Mutating a nanobody against a saccharopine dehydrogenase domain

The target is a saccharopine dehydrogenase NADP-binding domain-containing protein from Gammaproteobacteria.

Target sequence: MSRRIIFIGAAGEMCRLAIERFAKAKGDWELVLCDIRPELLSNLVENLPQGLATTQHLDLYDKQKLQAVVNGADLVVLGAGPYIRTSAPVIEACLEAKVPYLDF

Starting nanobody, numbered sequentially along the chain: QVQLQESGGGLVQAGGSLRLSCAASGSISRILSMGWYRQAPGKQRELLASIDDSGGTFYADSVKDRFTISRDNAKNTVYLQINSLKPEDTAVYYCNSNFLDLSGRNRGYWGQGTQVTVSS

All structures and mutation effects described here are computed predictions, not measurements.

Each design is compared with the template, the best sequence so far, which is initially the starting nanobody. The first combines S33D and N106A. Binder S33, in CDR1, grazes target T55 and Q56, while N106, in CDR3, hydrogen-bonds to target R4 and the backbones of V69 and N71. The pair is predicted to impair binding severely. No reliable complex emerges, so the added charge and the lost amide cannot be judged separately. The template is kept.

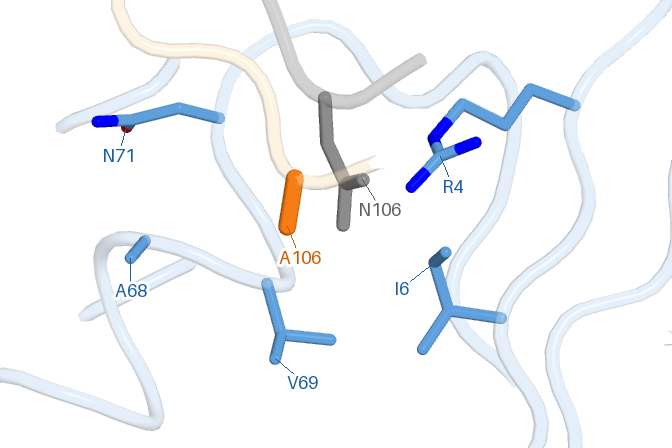
N106A near target R4, V69 and N71, with the old side chain gray, the new one orange and target residues blue. Each close-up shows one of several predicted models, with close polar atoms joined by dashes; the description keeps to bonds found in a majority of the models.

The next design carries N98D and N106G, changing both N106 and a CDR3 asparagine that hydrogen-bonds to target R4 and T54. Predicted binding is greatly reduced, and the nanobody's placement becomes uncertain. Aspartate might seem a good partner for arginine, but it cannot donate hydrogen bonds as asparagine does, which may matter here.

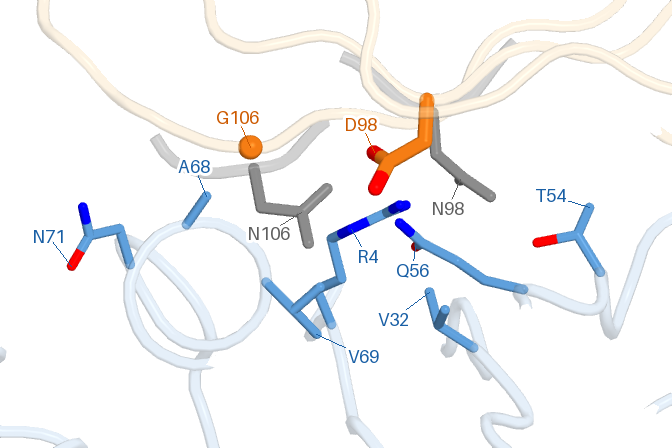
N98D and N106G laid onto the template's pose, near target R4, T54 and N71.

S33Q and N106W enlarge the serine beside target Q56 and the asparagine beside target R4. Predicted binding falls sharply, with no dependable pose. Crowding is a plausible cause, since tryptophan needs far more room than asparagine, although the glutamine could also contribute.

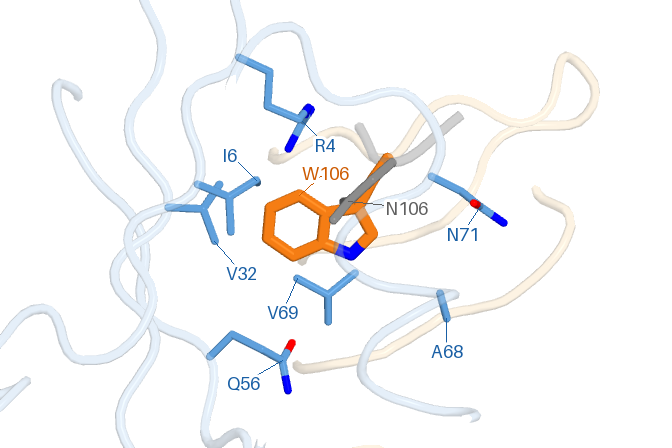
N106W among target R4, I6, V69 and N71.

D53Y is paired with R107H. Binder D53, in CDR2, forms a salt bridge with target K65, and R107 hydrogen-bonds through its backbone to target R4. These mutations are predicted to impair binding heavily, leaving the complex poorly defined. Tyrosine cannot supply the negative charge that complements lysine, a likely cost, while histidine could in principle keep a backbone bond.

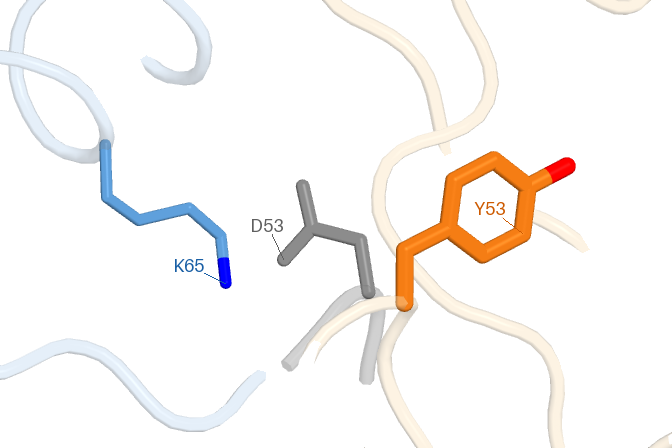
D53Y laid onto the template's pose, beside target K65.

N98D returns with N106A, again altering both asparagines that hydrogen-bond to target R4. Predicted binding is much reduced, and no convincing arrangement is found. A methyl group at 106 thus serves no better than glycine when aspartate occupies 98.

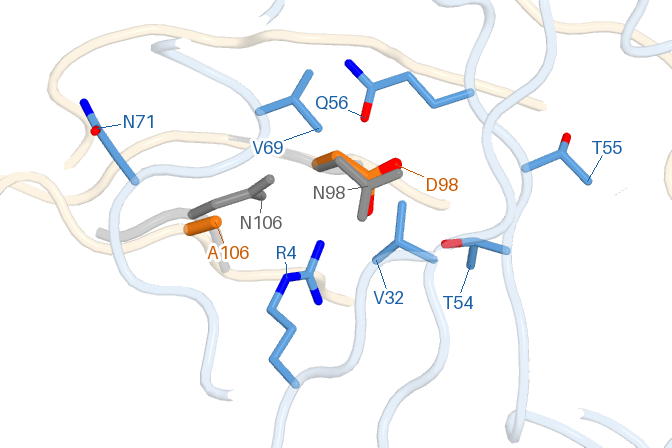
N106A and N98D laid onto the template's pose, near target R4, T54, T55 and V69.

N98Y with N106A puts an aromatic ring in place of the amide that reaches target R4 and T54, and trims the one that reaches V69. A large loss of binding is predicted, without a trustworthy pose. Tyrosine may be too long to reproduce the bonds of N98, though its effect is entangled with that of the alanine.

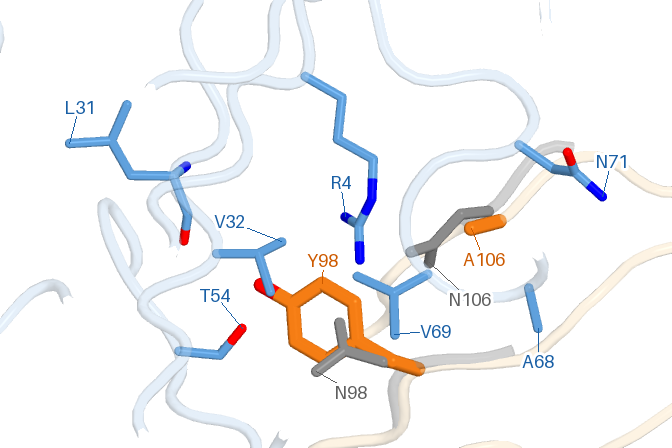
N98Y and N106A laid onto the template's pose, near target R4, V32, T54 and V69.

L32Y and L100F replace two leucines, in CDR1 and CDR3, that both rest against target A68. Together they are predicted to impair binding greatly, and the model settles on no clear complex. Two rigid rings may fit poorly where branched aliphatic side chains shared a small nonpolar patch.

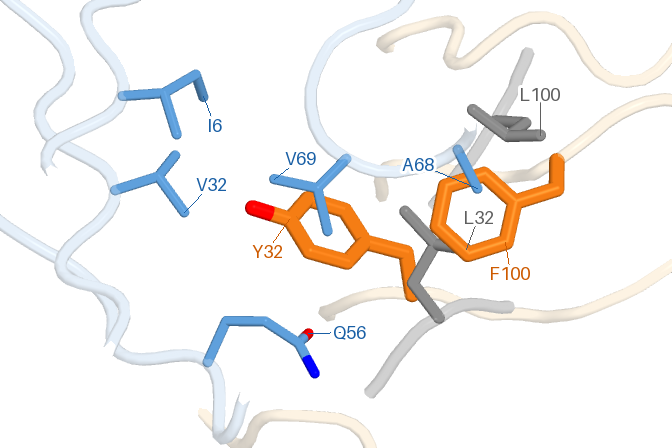
L32Y and L100F near target Q56, A68 and V69.

R30D and S33T lie at the fringe of the interface, where binder R30 brushes target Q64 and A68, and S33 brushes T55 and Q56. Predicted binding drops steeply, with no credible pose. Such light contacts do not explain so large an effect; the charge reversal or the branched threonine might disturb CDR1.

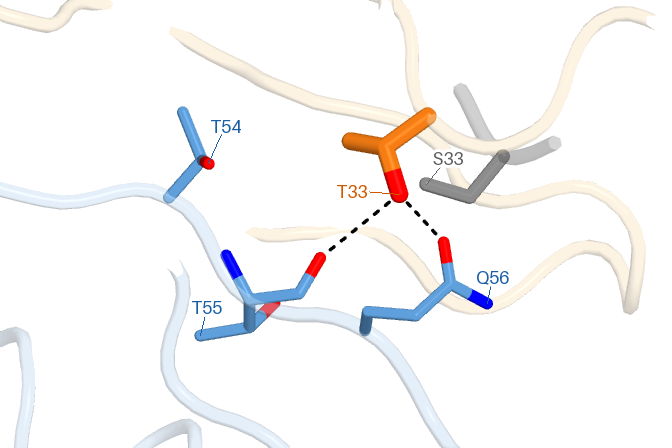
S33T beside target T54, T55 and Q56.

L32T and L100W shrink one of the leucines on target A68 and enlarge the other. Here predicted binding is far weaker, and the docking is unreliable. Extra bulk at one position apparently does not make up for a smaller, more polar residue at the other.

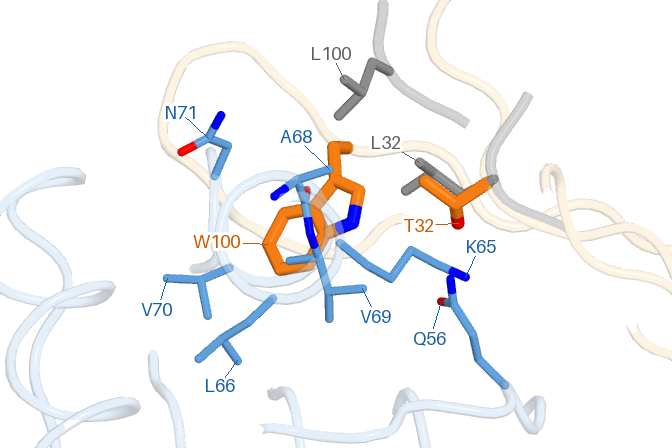
L32T and L100W laid onto the template's pose, near target K65, A68 and V69.

Next come N96Q and R105S. Binder N96 lies against target T54, while R105 contacts target G72 and hydrogen-bonds to its backbone. Predicted binding is essentially unchanged. Q96 still meets T54, whereas S105 only skims target N71 and G72. The arginine's bond therefore seems dispensable, unless the glutamine offsets its loss. Neither mutation is carried forward.

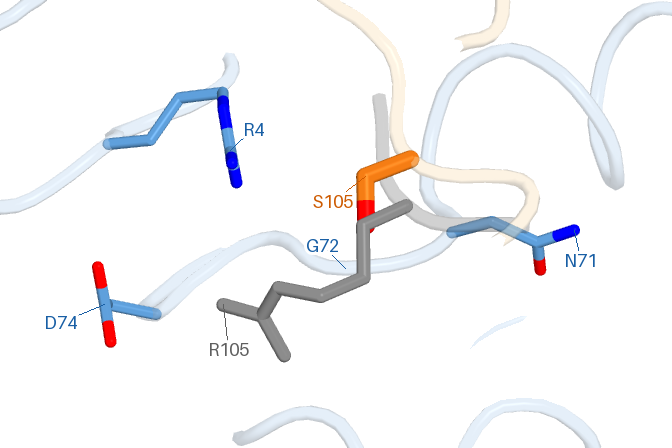
R105S near target R4, N71, G72 and D74.

L32F and F58W enlarge the leucine on target A68 and the CDR2 phenylalanine that lies over target P38 and E39. The combination is predicted to impair binding drastically, and no well-defined complex remains. Both positions stay hydrophobic, which suggests that shape matters at one or both.

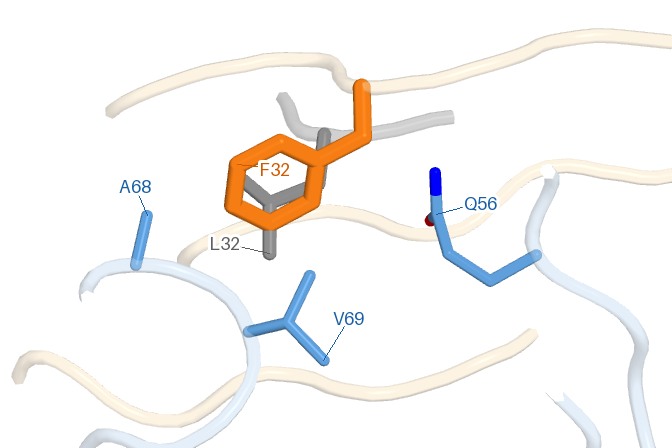
L32F near target Q56, A68 and V69.

Y59K and R107Y change a CDR2 tyrosine with no persistent target contact and the arginine whose backbone bonds to target R4. Predicted binding is strongly reduced, and the pose is uncertain. The original contacts offer no direct explanation, although either side chain might help to hold its loop in shape.

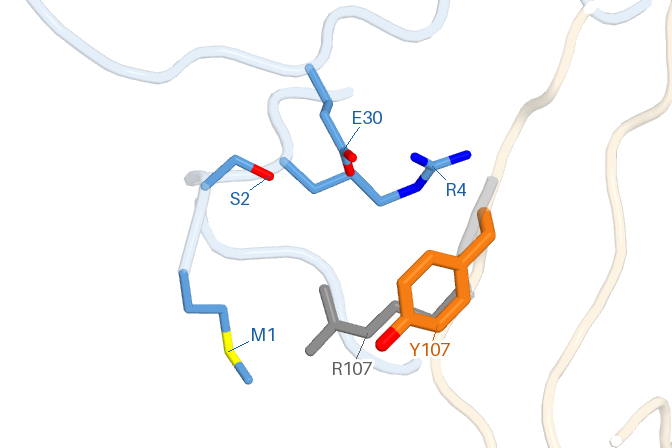
R107Y near target M1, S2, R4 and E30.

D53E lengthens the salt-bridge partner of target K65, and N106E places an acid where asparagine bonds to target R4 and the V69 backbone. The prediction is for much poorer binding, with no secure placement. Opposite charges nearby are apparently not enough: glutamate may overreach at either site, and it cannot donate a hydrogen bond to a backbone carbonyl.

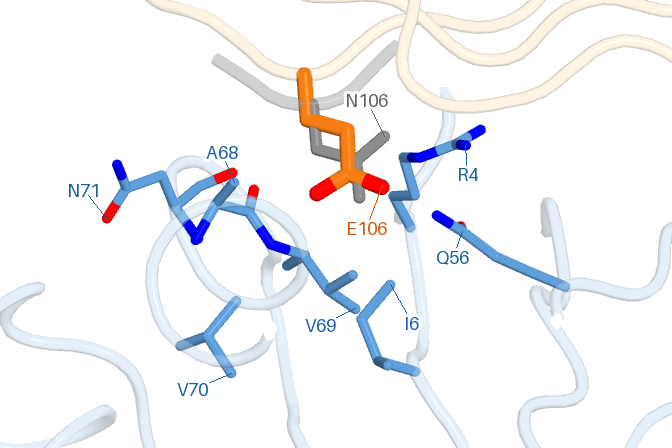
N106E laid onto the template's pose, near target R4, V69 and N71.

F58Y adds a hydroxyl to the ring on target P38 and E39, while N106G removes the side chain beside target R4 and V69. This design is predicted to improve binding and becomes the template. Y58 keeps the ring's packing, and G106 retains only the backbone bond to target N71. New hydrogen bonds join binder S33 to target Q56, the binder G108 backbone to target E30, and binder W110 to the target G51 backbone. A small settling of the interface may account for the gain, which cannot be assigned to either mutation alone. The N106 side chain is evidently not essential, which casts suspicion on N98D in the earlier glycine design.

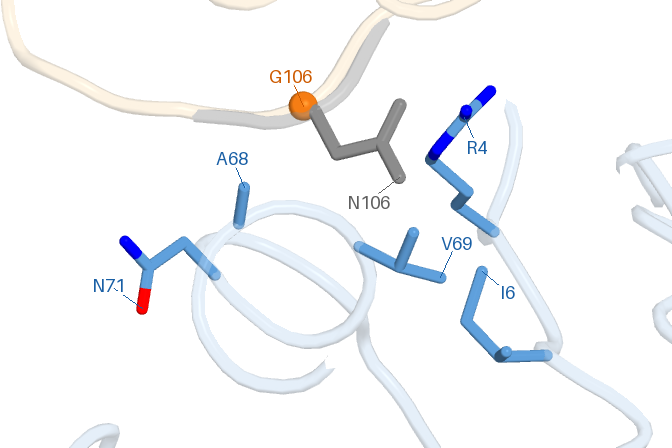
N106G near target R4, A68, V69 and N71.

On this template, L102R changes a CDR3 residue with no lasting target contact, and G106S adds a side chain to the glycine bonded to target N71. Predicted binding is improved again, and both mutations join the template. S106 keeps the N71 bond, restores hydrogen bonds to target R4 and the V69 backbone, and packs against V69. R102 remains without a stable partner. The contacts point to serine, compact yet able to donate and accept hydrogen bonds, although an indirect contribution from arginine is possible.

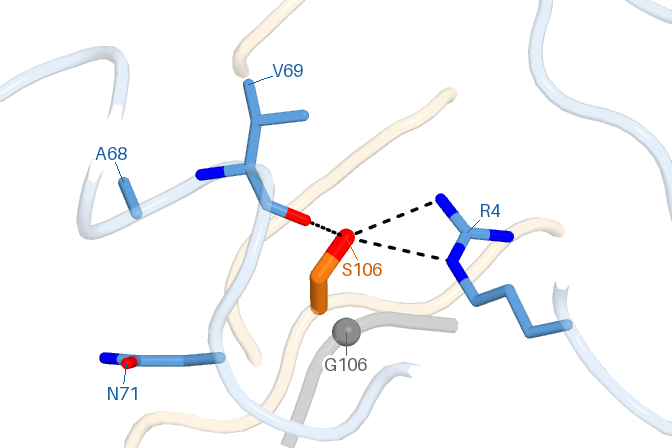
G106S beside target R4, A68, V69 and N71.

Y58H and N98H introduce two histidines. In the current template, Y58 contacts target P38, E39 and H57, and N98 hydrogen-bonds to target R4, T54 and the T55 backbone. Predicted binding is greatly reduced, with no believable pose. Histidine offers less packing surface than tyrosine and places its polar atoms differently from asparagine, and either difference could be responsible. The template stands.

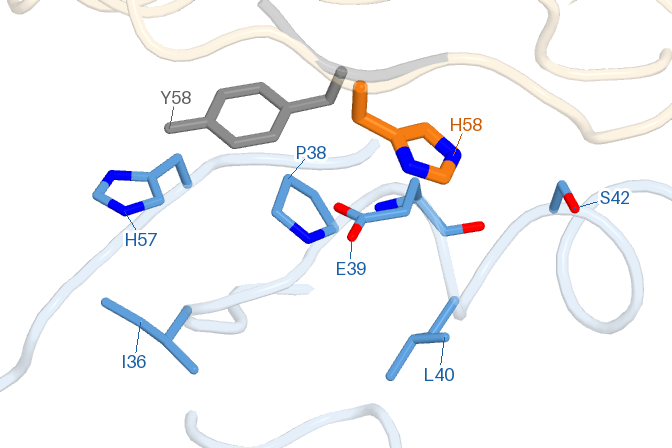
Y58H laid onto the template's pose, near target P38, E39 and H57.

S50T and D53Y alter a CDR2 serine that lightly touches target T55 and the aspartate paired with target K65. They are predicted to impair binding substantially. T50 still only grazes T55, and Y53 leans on K65 without a salt bridge. Packing is also lost between binder D52 and target H57, and between binder E46 and target E46. As in the earlier D53Y design, the missing charge is a plausible cause, though it is never tested alone. Both mutations are discarded.

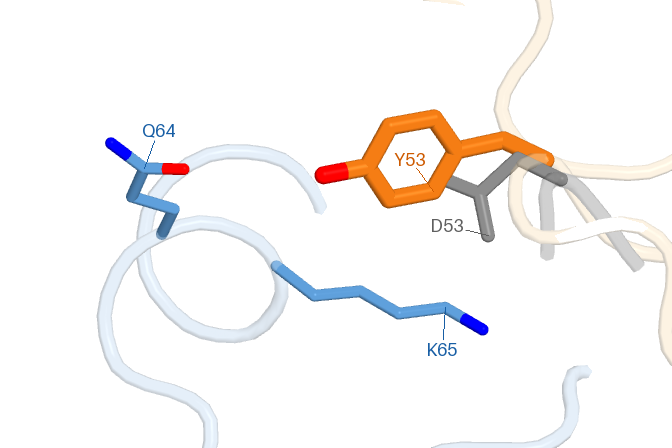
D53Y beside target Q64 and K65.

The best design carries F58Y, L102R and N106S, the last reached by way of glycine. Its modelled interface is confident, and its predicted binding is far better than that of the starting nanobody.

Best sequence: QVQLQESGGGLVQAGGSLRLSCAASGSISRILSMGWYRQAPGKQRELLASIDDSGGTYYADSVKDRFTISRDNAKNTVYLQINSLKPEDTAVYYCNSNFLDRSGRSRGYWGQGTQVTVSS

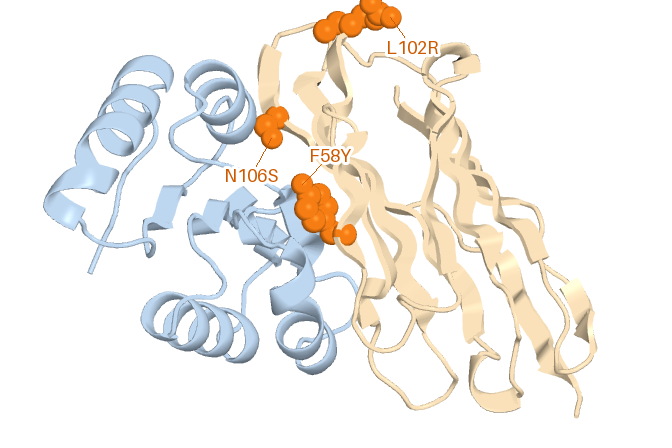
The whole final complex, with the target pale blue, the binder pale orange and side chains that differ from the start as orange spheres.

The predictions favor compact hydrogen-bonding residues along the target's strands and the loop at N71. Binder N98 links target R4, T54 and T55, S33 meets target Q56, and S106 engages target R4, V69 and N71, with glycine also tolerated there. Around target A68, the favored design keeps leucine at binder positions 32 and 100. Target K65 is matched by binder D52 and D53, and target P38, E39 and H57 by tyrosine at 58. The framework contributes too, with binder Y37 and L47 against target T55, and W110 against target G51 and T54. Positions 96 and 105 appear more forgiving.

The predictions disfavor aromatic replacements at binder positions 32, 53, 98, 100 and 107, larger residues at 33, acids at 98 or 106, and alanine or tryptophan at 106. Because every mutation was made with a partner, these cautions apply most firmly to the combinations tried. Overall, the modelled target prefers small, well-placed polar groups and closely fitted nonpolar side chains to added bulk.